The target is the probable D-glycero-D-manno-heptose-1,7-bisphosphate 7-phosphatase of Thermoplasma volcanium: MKTLFIDRDGTINKDCPYCHNPSDLFIYPDAVDLLQRYQDDGFRIIIVTNQSGIGRGYFTESQFKEFSDFMNDKLKENGIVISAIYYCPHKPEDSCNCRKPETGLFSEVLEDYKVDIPSSIVVGDRNEIDGEFARRIKLPFRLLRH

The starting design is a 90-residue minibinder: GMAEKLKAVYEAAQARVKEIAKQGATPALRQEYMDKLEKKFKSTLESLEVYEKKYKNDPGKLAESEAYVLEYHKDDMLAIIKQFARAVAQ

Folding the sequences together gives this model.
Amino acid sequence: MKTLFIDRDGTINKDCPYCHNPSDLFIYPDAVDLLQRYQDDGFRIIIVTNQSGIGRGYFTESQFKEFSDFMNDKLKENGIVISAIYYCPHKPEDSCNCRKPETGLFSEVLEDYKVDIPSSIVVGDRNEIDGEFARRIKLPFRLLRH
Amino acid sequence: GMAEKLKAVYEAAQARVKEIAKQGATPALRQEYMDKLEKKFKSTLESLEVYEKKYKNDPGKLAESEAYVLEYHKDDMLAIIKQFARAVAQ
Repeated sequence: MKTLFIDRDGTINKDCPYCHNPSDLFIYPDAVDLLQRYQDDGFRIIIVTNQSGIGRGYFTESQFKEFSDFMNDKLKENGIVISAIYYCPHKPEDSCNCRKPETGLFSEVLEDYKVDIPSSIVVGDRNEIDGEFARRIKLPFRLLRH
Repeated sequence: GMAEKLKAVYEAAQARVKEIAKQGATPALRQEYMDKLEKKFKSTLESLEVYEKKYKNDPGKLAESEAYVLEYHKDDMLAIIKQFARAVAQ
């Protein structure tokens, strides 16, 4: 199945560093429009996100999952289904293999999903992170800025 | 109709999780993944409802949307089953 790999913070929702409370959530209307168009064109949607606030101890993995569930519920009001969320909990200093632009999160997706790679795309708001991630996994990249 | 097909896929996934759980899952781990299946199914039903409303006067677009929903629903259920199997194997 063709897949949209999309960043979360700064792309779908307004970037709020280390925010995890549902009251902090603002979903961009043009992100909703983009997600609807890709879904209408037959794309599965997978979120790929860096979440260093977990590794820094600013919020727990449980708090991250609660915020993610709330966001997914809001997207569902427009018929948007998020198939899965893959995230890196590490600090930059941890030198892990899953913090974008490292490709470990893409490898995790491939363990769970059969991806039609030639028909898939990456969307994000940062060329140096999301664009470089796309380049390393050999997918096209679409910049979405707000 | 399509809601019944989505339910059948969901129930097959529930049965698969229960079968794998016999290999050594704690009740808490099994319940966590049963909850993931249910939440995904309910979310998919809500998406189906949005498409049915959106395309009620466009049978061709409705048929395409329903086929898409069934396809990703099967894939999402399979992904949750694979994640559970790996969690049980750890």

The site centres on the target's G79 to S83 loop, flanked by M1 and by helices rich in charged residues. On binder helix 2, K39 and E46 form salt bridges with target D69 and K76, while K40 hydrogen-bonds to the loop's backbone. On binder helix 3, Y68 lies against target M1, Q39, G42 and F43, and the stretch from D75 to R86 meets target R44, S83 and E111 to Y113.

All structures and binding effects here come from a predictive model, so they are plausible estimates, not measurements. Each design is made from, and compared with, the best so far, called the reference. Mutations always refer to the binder.

E71->L gives a predicted loss against the starting design. Leucine rests on target M1 just as glutamate does, so the more hydrophobic side chain finds no new partner. Elsewhere, binder R86 loses its salt bridge to target E111, and binder K36 comes near the like-charged target K65, which may account for the loss.

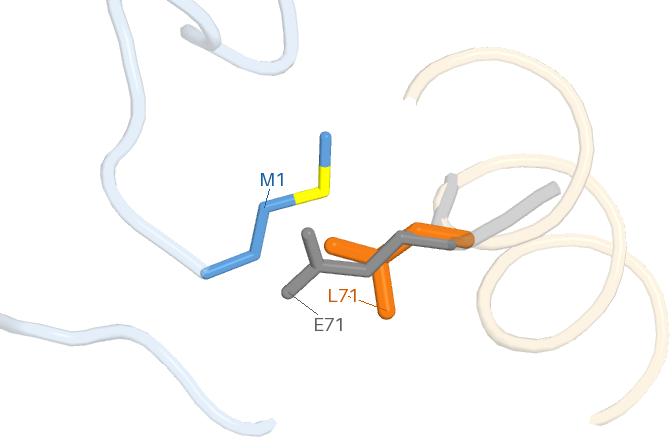
E71->L beside target M1, with the old side chain in gray, the new one in orange and target residues in blue. Here and below, any dashes link polar atoms that lie close in one sampled model; the text goes by what most predictions agree on, which may be fewer bonds.

S43->Y is predicted to bind more weakly. Serine touches target K76, whereas tyrosine also reaches N72 and V81 and hydrogen-bonds to the backbone of I80 and I82. Binder K61 gains a salt bridge to target D40 as well. These richer contacts do not explain the result, and the reference stands.

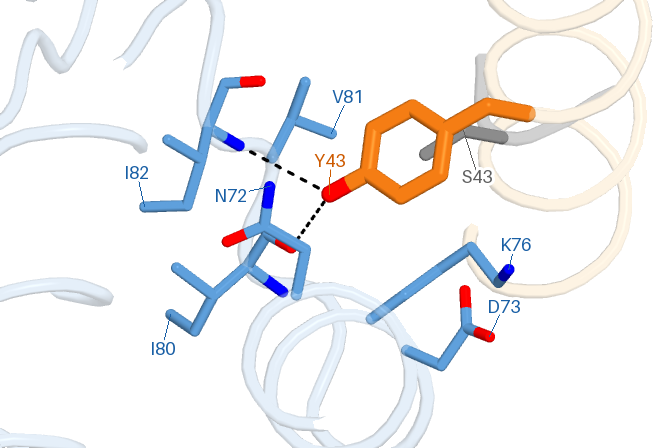
S43->Y among target N72, K76 and I80 to I82.

With Y51->K/Y68->Q/D75->V, predicted affinity falls sharply. In the reference, binder Y51 hydrogen-bonds to target Q39, Y68 covers the patch around target G42, and D75 pairs with target R44. The mutant cannot be placed reliably. Removing aromatic rings and a complementary charge together is plausibly costly, but no single mutation can be blamed.

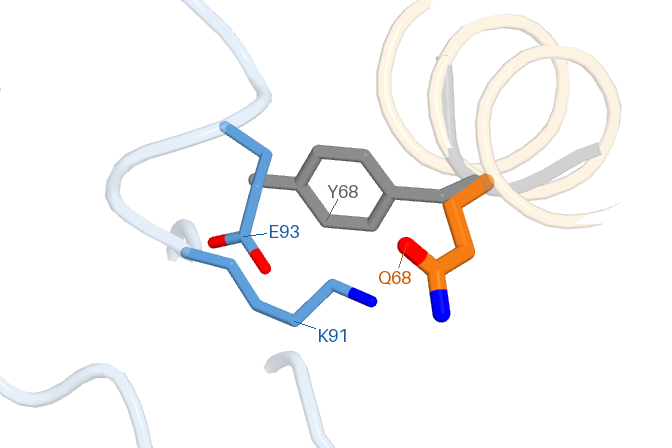
Y68->Q near target K91 and E93, with the old binder overlaid on the new pose.

Y72->A is predicted to be beneficial and becomes the reference. Tyrosine lies against target M1 and V81, while alanine only grazes M1. Less contact is not an obvious advantage, but the ring may crowd this spot, and alanine's strong preference for helices may also help.

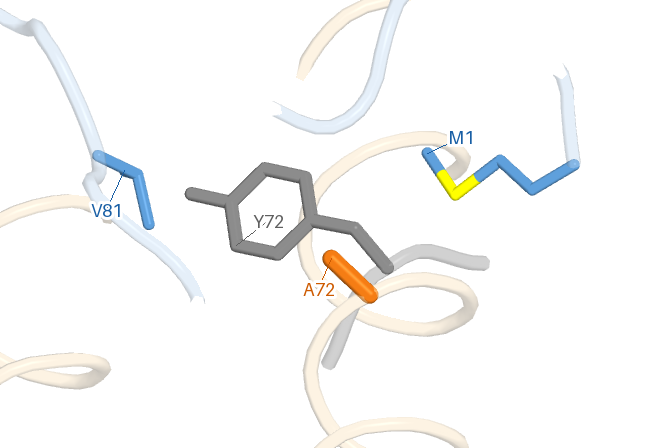
Y72->A beside target M1 and V81.

K22->S/A28->E/S43->Y brings a predicted gain, and all three mutations are carried forward. Positions 22 and 28 have no lasting contact with the target. At 43, serine's hydrogen bond to target K76 gives way to a ring that lies on N72, K76 and V81, with a hydrogen bond to the I82 backbone. The same tyrosine is unfavorable in the starting design, so either A72 changes how it fits or the other two mutations supply the gain.

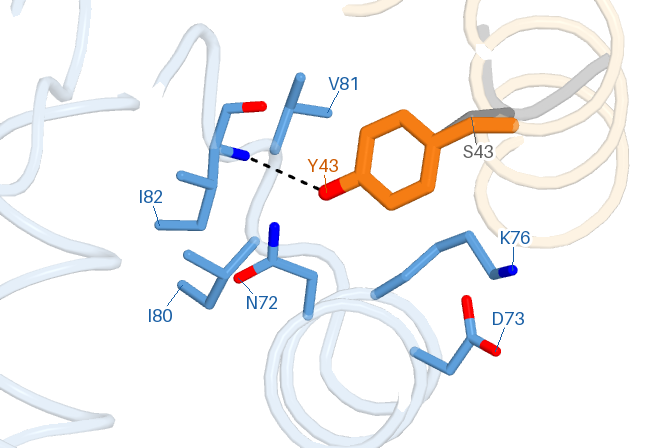
S43->Y with target N72, K76, V81 and I82.

Y68->Q/A79->K/R86->N is predicted to be strongly deleterious. The mutations replace the ring over target G42 and F43, the small side chain against target D112 and Y113, and the arginine paired with target E111 and D112. No dependable binding mode emerges, perhaps because helix 3 is disturbed all along its contact face.

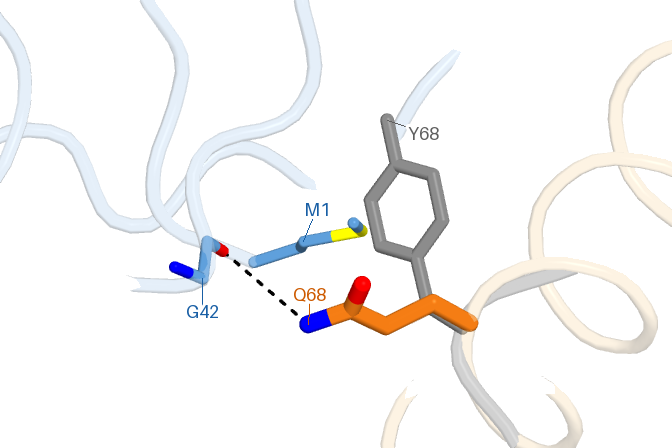
Y68->Q near target M1 and G42, with the old binder overlaid on the new pose.

Predicted affinity rises with E46->G/V69->L/E71->Q, making this the new reference. Binder E46 pairs with target K76 but also sits near the acidic target D73, and glycine gives up both the attraction and the repulsion. L69 now brushes target V81, and Q71 lets go of target M1. Binder Y68 gains contact with V81 as Y43 loses it. Relief of repulsion or crowding at 46 is a reasonable explanation, although the three effects cannot be separated.

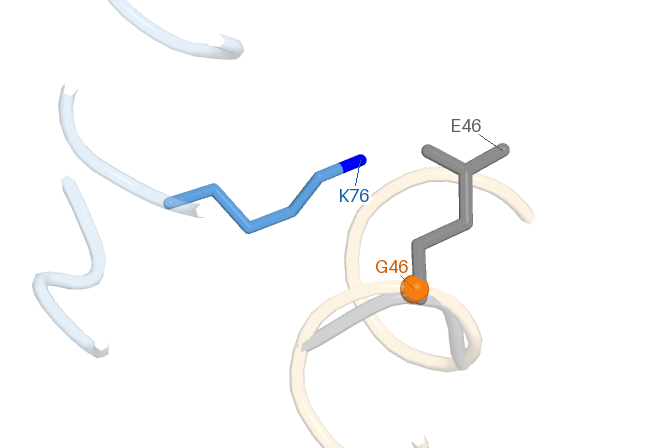
E46->G beside target K76.

D76->W/A79->R/K82->N produces a large predicted loss. Tryptophan trades aspartate's hydrogen bonds to target S83 and Y113 for packing against V81 and S83 and a bond to the S83 backbone. R79 reaches target A84 and Y86 and pairs with D112, while N82 leaves D112. Meanwhile, binder K40 and Y43 lose their hydrogen bonds to the target loop. The added bulk on helix 3 may be levering helix 2 out of position.

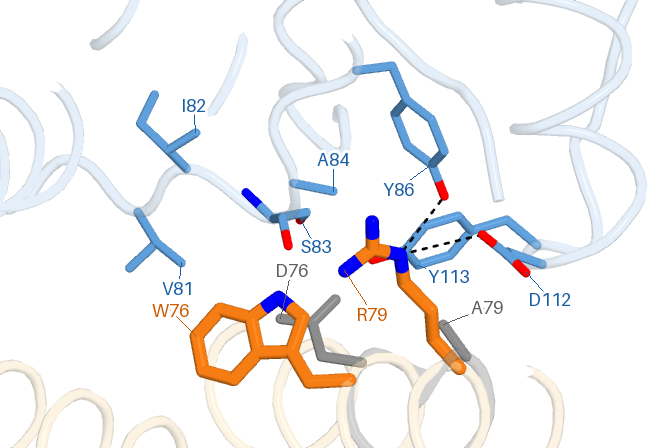
A79->R and D76->W among target V81, S83, Y86, D112 and Y113.

A3->E/T26->S/Y51->F is predicted to be neutral, so the reference stays. Positions 3 and 26 do not engage the target. Without its hydroxyl, the ring at 51 loses hydrogen bonds to target Q39 and the G79 backbone, but it keeps touching G79 and adds V81. Binder L69 also settles against V81, so nonpolar packing may offset the lost bonds.

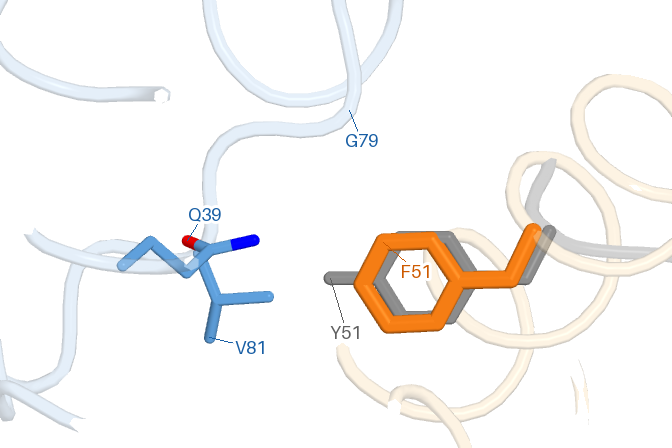
Y51->F with target Q39, G79 and V81.

V50->I is predicted to bind far more weakly. Valine sits against target K76 and E77, whereas the isoleucine design has no well-defined placement. Since the only difference is one methylene group, the fit here probably leaves very little spare room.

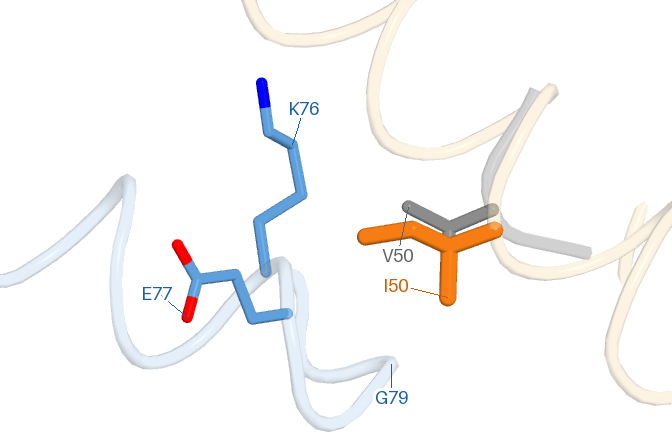
V50->I beside target K76, E77 and G79.

Y51->Q leaves predicted affinity about the same and is not kept. Glutamine retains the hydrogen bond to the target G79 backbone but loses the ring's packing and the bond to Q39. Binder V50, K54 and K61 also lose contacts with target E77, N78 and D40, respectively. An aromatic ring at 51 appears dispensable.

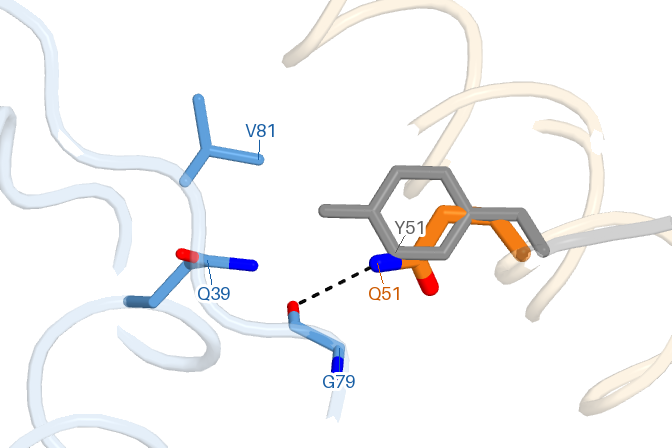
Y51->Q with target Q39, G79 and V81.

For G46->W/D75->Q/Q83->N, predicted affinity is much lower. Binder G46 only skims target K76, D75 pairs with target R44, and Q83 hydrogen-bonds to target D112. The mutant's position is too uncertain to read new contacts from. Bulk at 46, lost charge at 75 and shorter reach at 83 could each contribute.

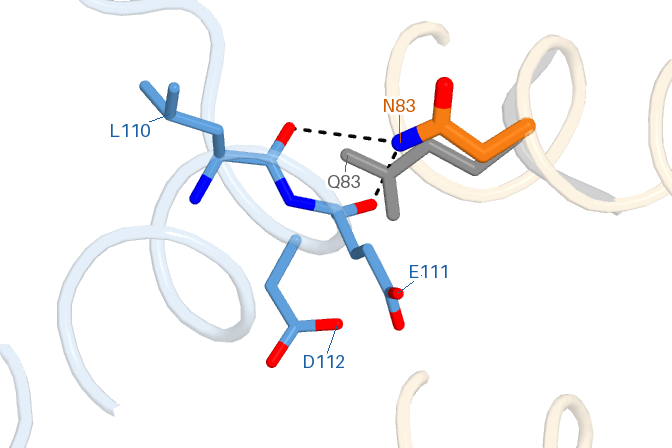
Q83->N near target L110, E111 and D112, with the old binder overlaid on the new pose.

K40->L/G46->Y/K61->N gives a steep predicted loss, again with no reliable placement. Leucine's side chain cannot donate lysine's hydrogen bonds to the backbone of target I82 and S83, and asparagine cannot form a salt bridge with target D40. Tyrosine also adds a large ring where glycine may allow a close approach to target K76.

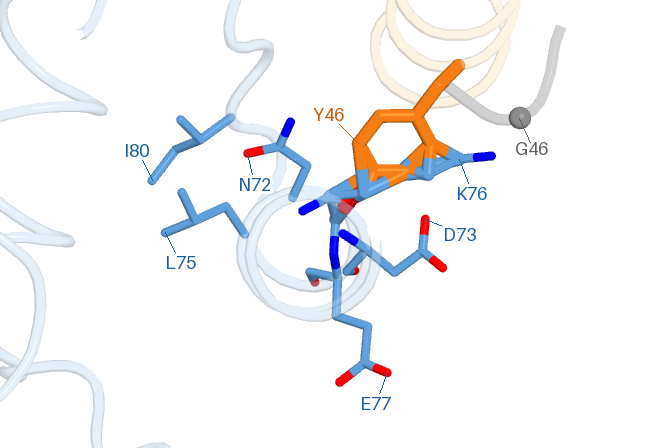
G46->Y among target N72, D73, K76 and E77.

G46->W/K82->Y/R86->H is predicted to be highly deleterious. Binder K82 and R86 offer long, positive side chains to the acidic target E111 and D112 patch, a role that tyrosine and a mostly neutral histidine would fill poorly. The new complex is ill defined. Every design with a ring at 46 fares badly, though each also alters other interface residues.

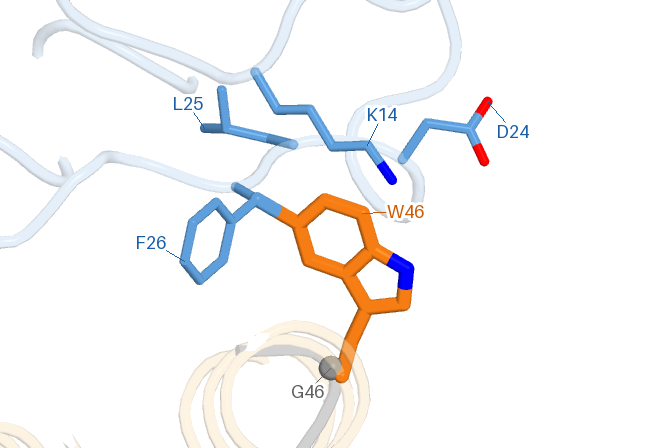
G46->W near target K14 and D24 to F26, with the old binder overlaid on the new pose.

Y43->E/Y51->F/K82->R yields no clear predicted gain or loss, and the reference is retained. Glutamate gives up tyrosine's contacts with target N72, K76 and I82 and approaches the like-charged D69. F51 again lies on target G79 and V81, and R82 adds a hydrogen bond to the target D112 backbone. Either these compensate, or Y43 matters less than its contacts suggest.

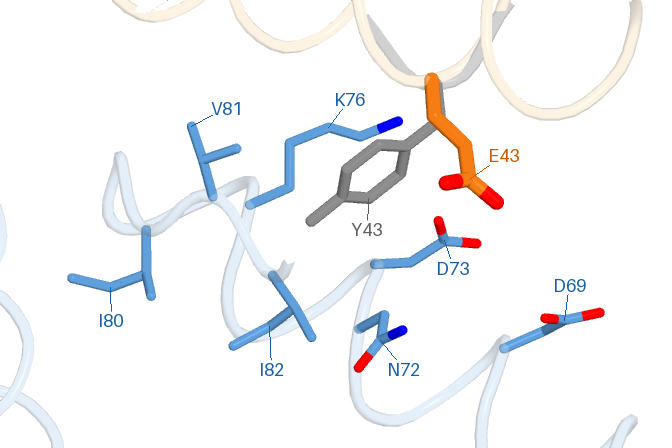
Y43->E among target D69, N72, K76 and I82.

Predicted affinity falls with Y43->S/T44->S/K82->Q. S43 hydrogen-bonds to target K76 but no longer to I82, position 44 has no steady partner either way, and Q82 only brushes target E111 and D112. Binder K40 also loses its bonds to the target I82 and S83 backbone. They survive in the neutral design carrying E43, so their loss may be part of the difference.

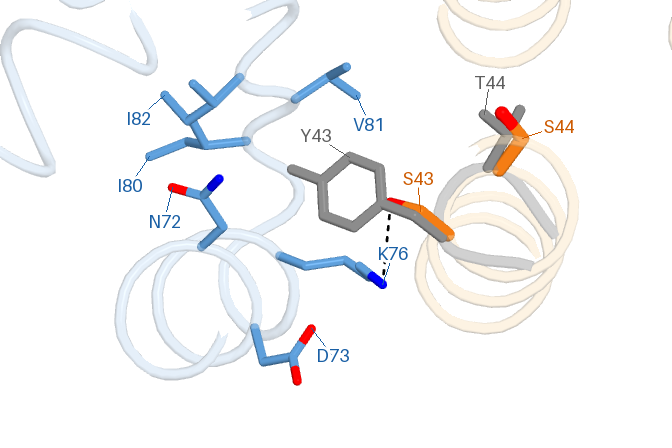
Y43->S and T44->S with target N72, K76 and I80 to I82.

With A3->E/Q23->E/Y51->F, predicted affinity is essentially unchanged, and the mutations are not adopted. Neither new glutamate on helix 1 engages the target. F51 once more exchanges its hydrogen bonds for contact with target V81, joined by binder L69, which supports reading 51 as a tolerant position.

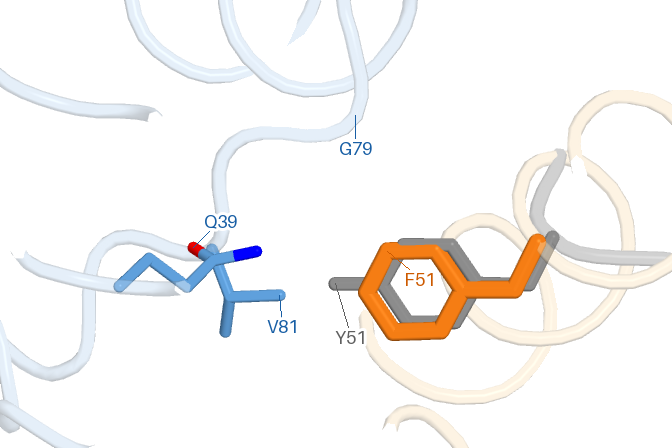
Y51->F beside target Q39, G79 and V81.

K39->H/Q83->D/R86->N is predicted to bind much more weakly. Binder K39 pairs with target D69, Q83 hydrogen-bonds to target D112, and R86 pairs with both E111 and D112. The mutant has no trustworthy pose, but removing positive charges and adding a negative one opposite these acids is a likely cause.

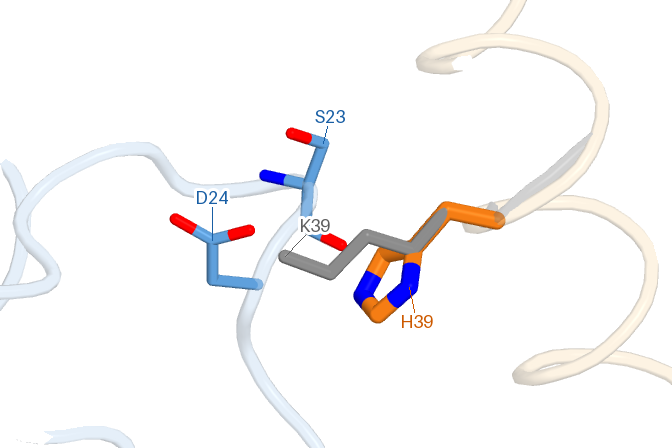
K39->H near target S23 and D24, with the old binder overlaid on the new pose.

The best design overall carries K22->S/A28->E/S43->Y/E46->G/V69->L/E71->Q/Y72->A and shows a large predicted gain over the start, with a confidently modelled interface: GMAEKLKAVYEAAQARVKEIASQGATPELRQEYMDKLEKKFKYTLGSLEVYEKKYKNDPGKLAESEAYLLQAHKDDMLAIIKQFARAVAQ

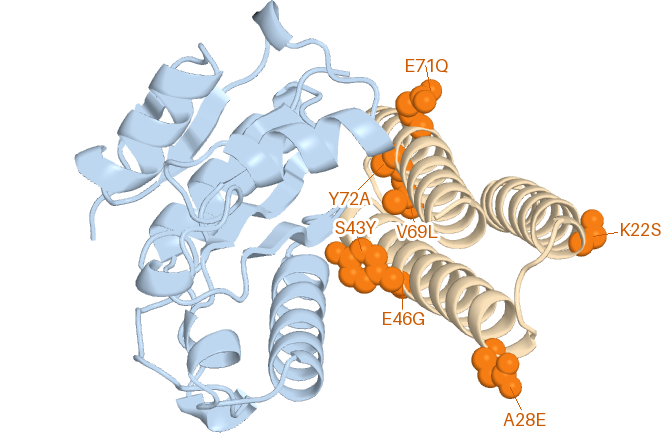
The final complex, with the target in pale blue, the binder in pale orange and side chains that differ from the start as orange spheres.

The predictions favor a binder that hydrogen-bonds to the target's central loop and complements the charges around it. Binder K40 and Y43 bond to the loop backbone, D76 bonds to target S83 and Y113, and the aromatic Y68 covers the patch around target G42. Positive side chains at binder 39, 82 and 86 suit target D69, E111 and D112, as does a neutral hydrogen-bond donor at 83, while an acid at 75 suits target R44. Most of this evidence comes from combined mutations, so it supports these residues as a group more firmly than individually.

The predictions also favor small side chains at several binder positions: alanine at 72, valine at 50 and, less certainly, glycine at 46 and alanine at 79. Position 51 accepts tyrosine, phenylalanine or glutamine, and the value of tyrosine at 43 seems to depend on the rest of the design. They argue against extra bulk at 46, 50, 76 and 79, against stripping positive charge from opposite the target's acids, and against new contacts that come at the cost of K40's hydrogen bonds to the loop.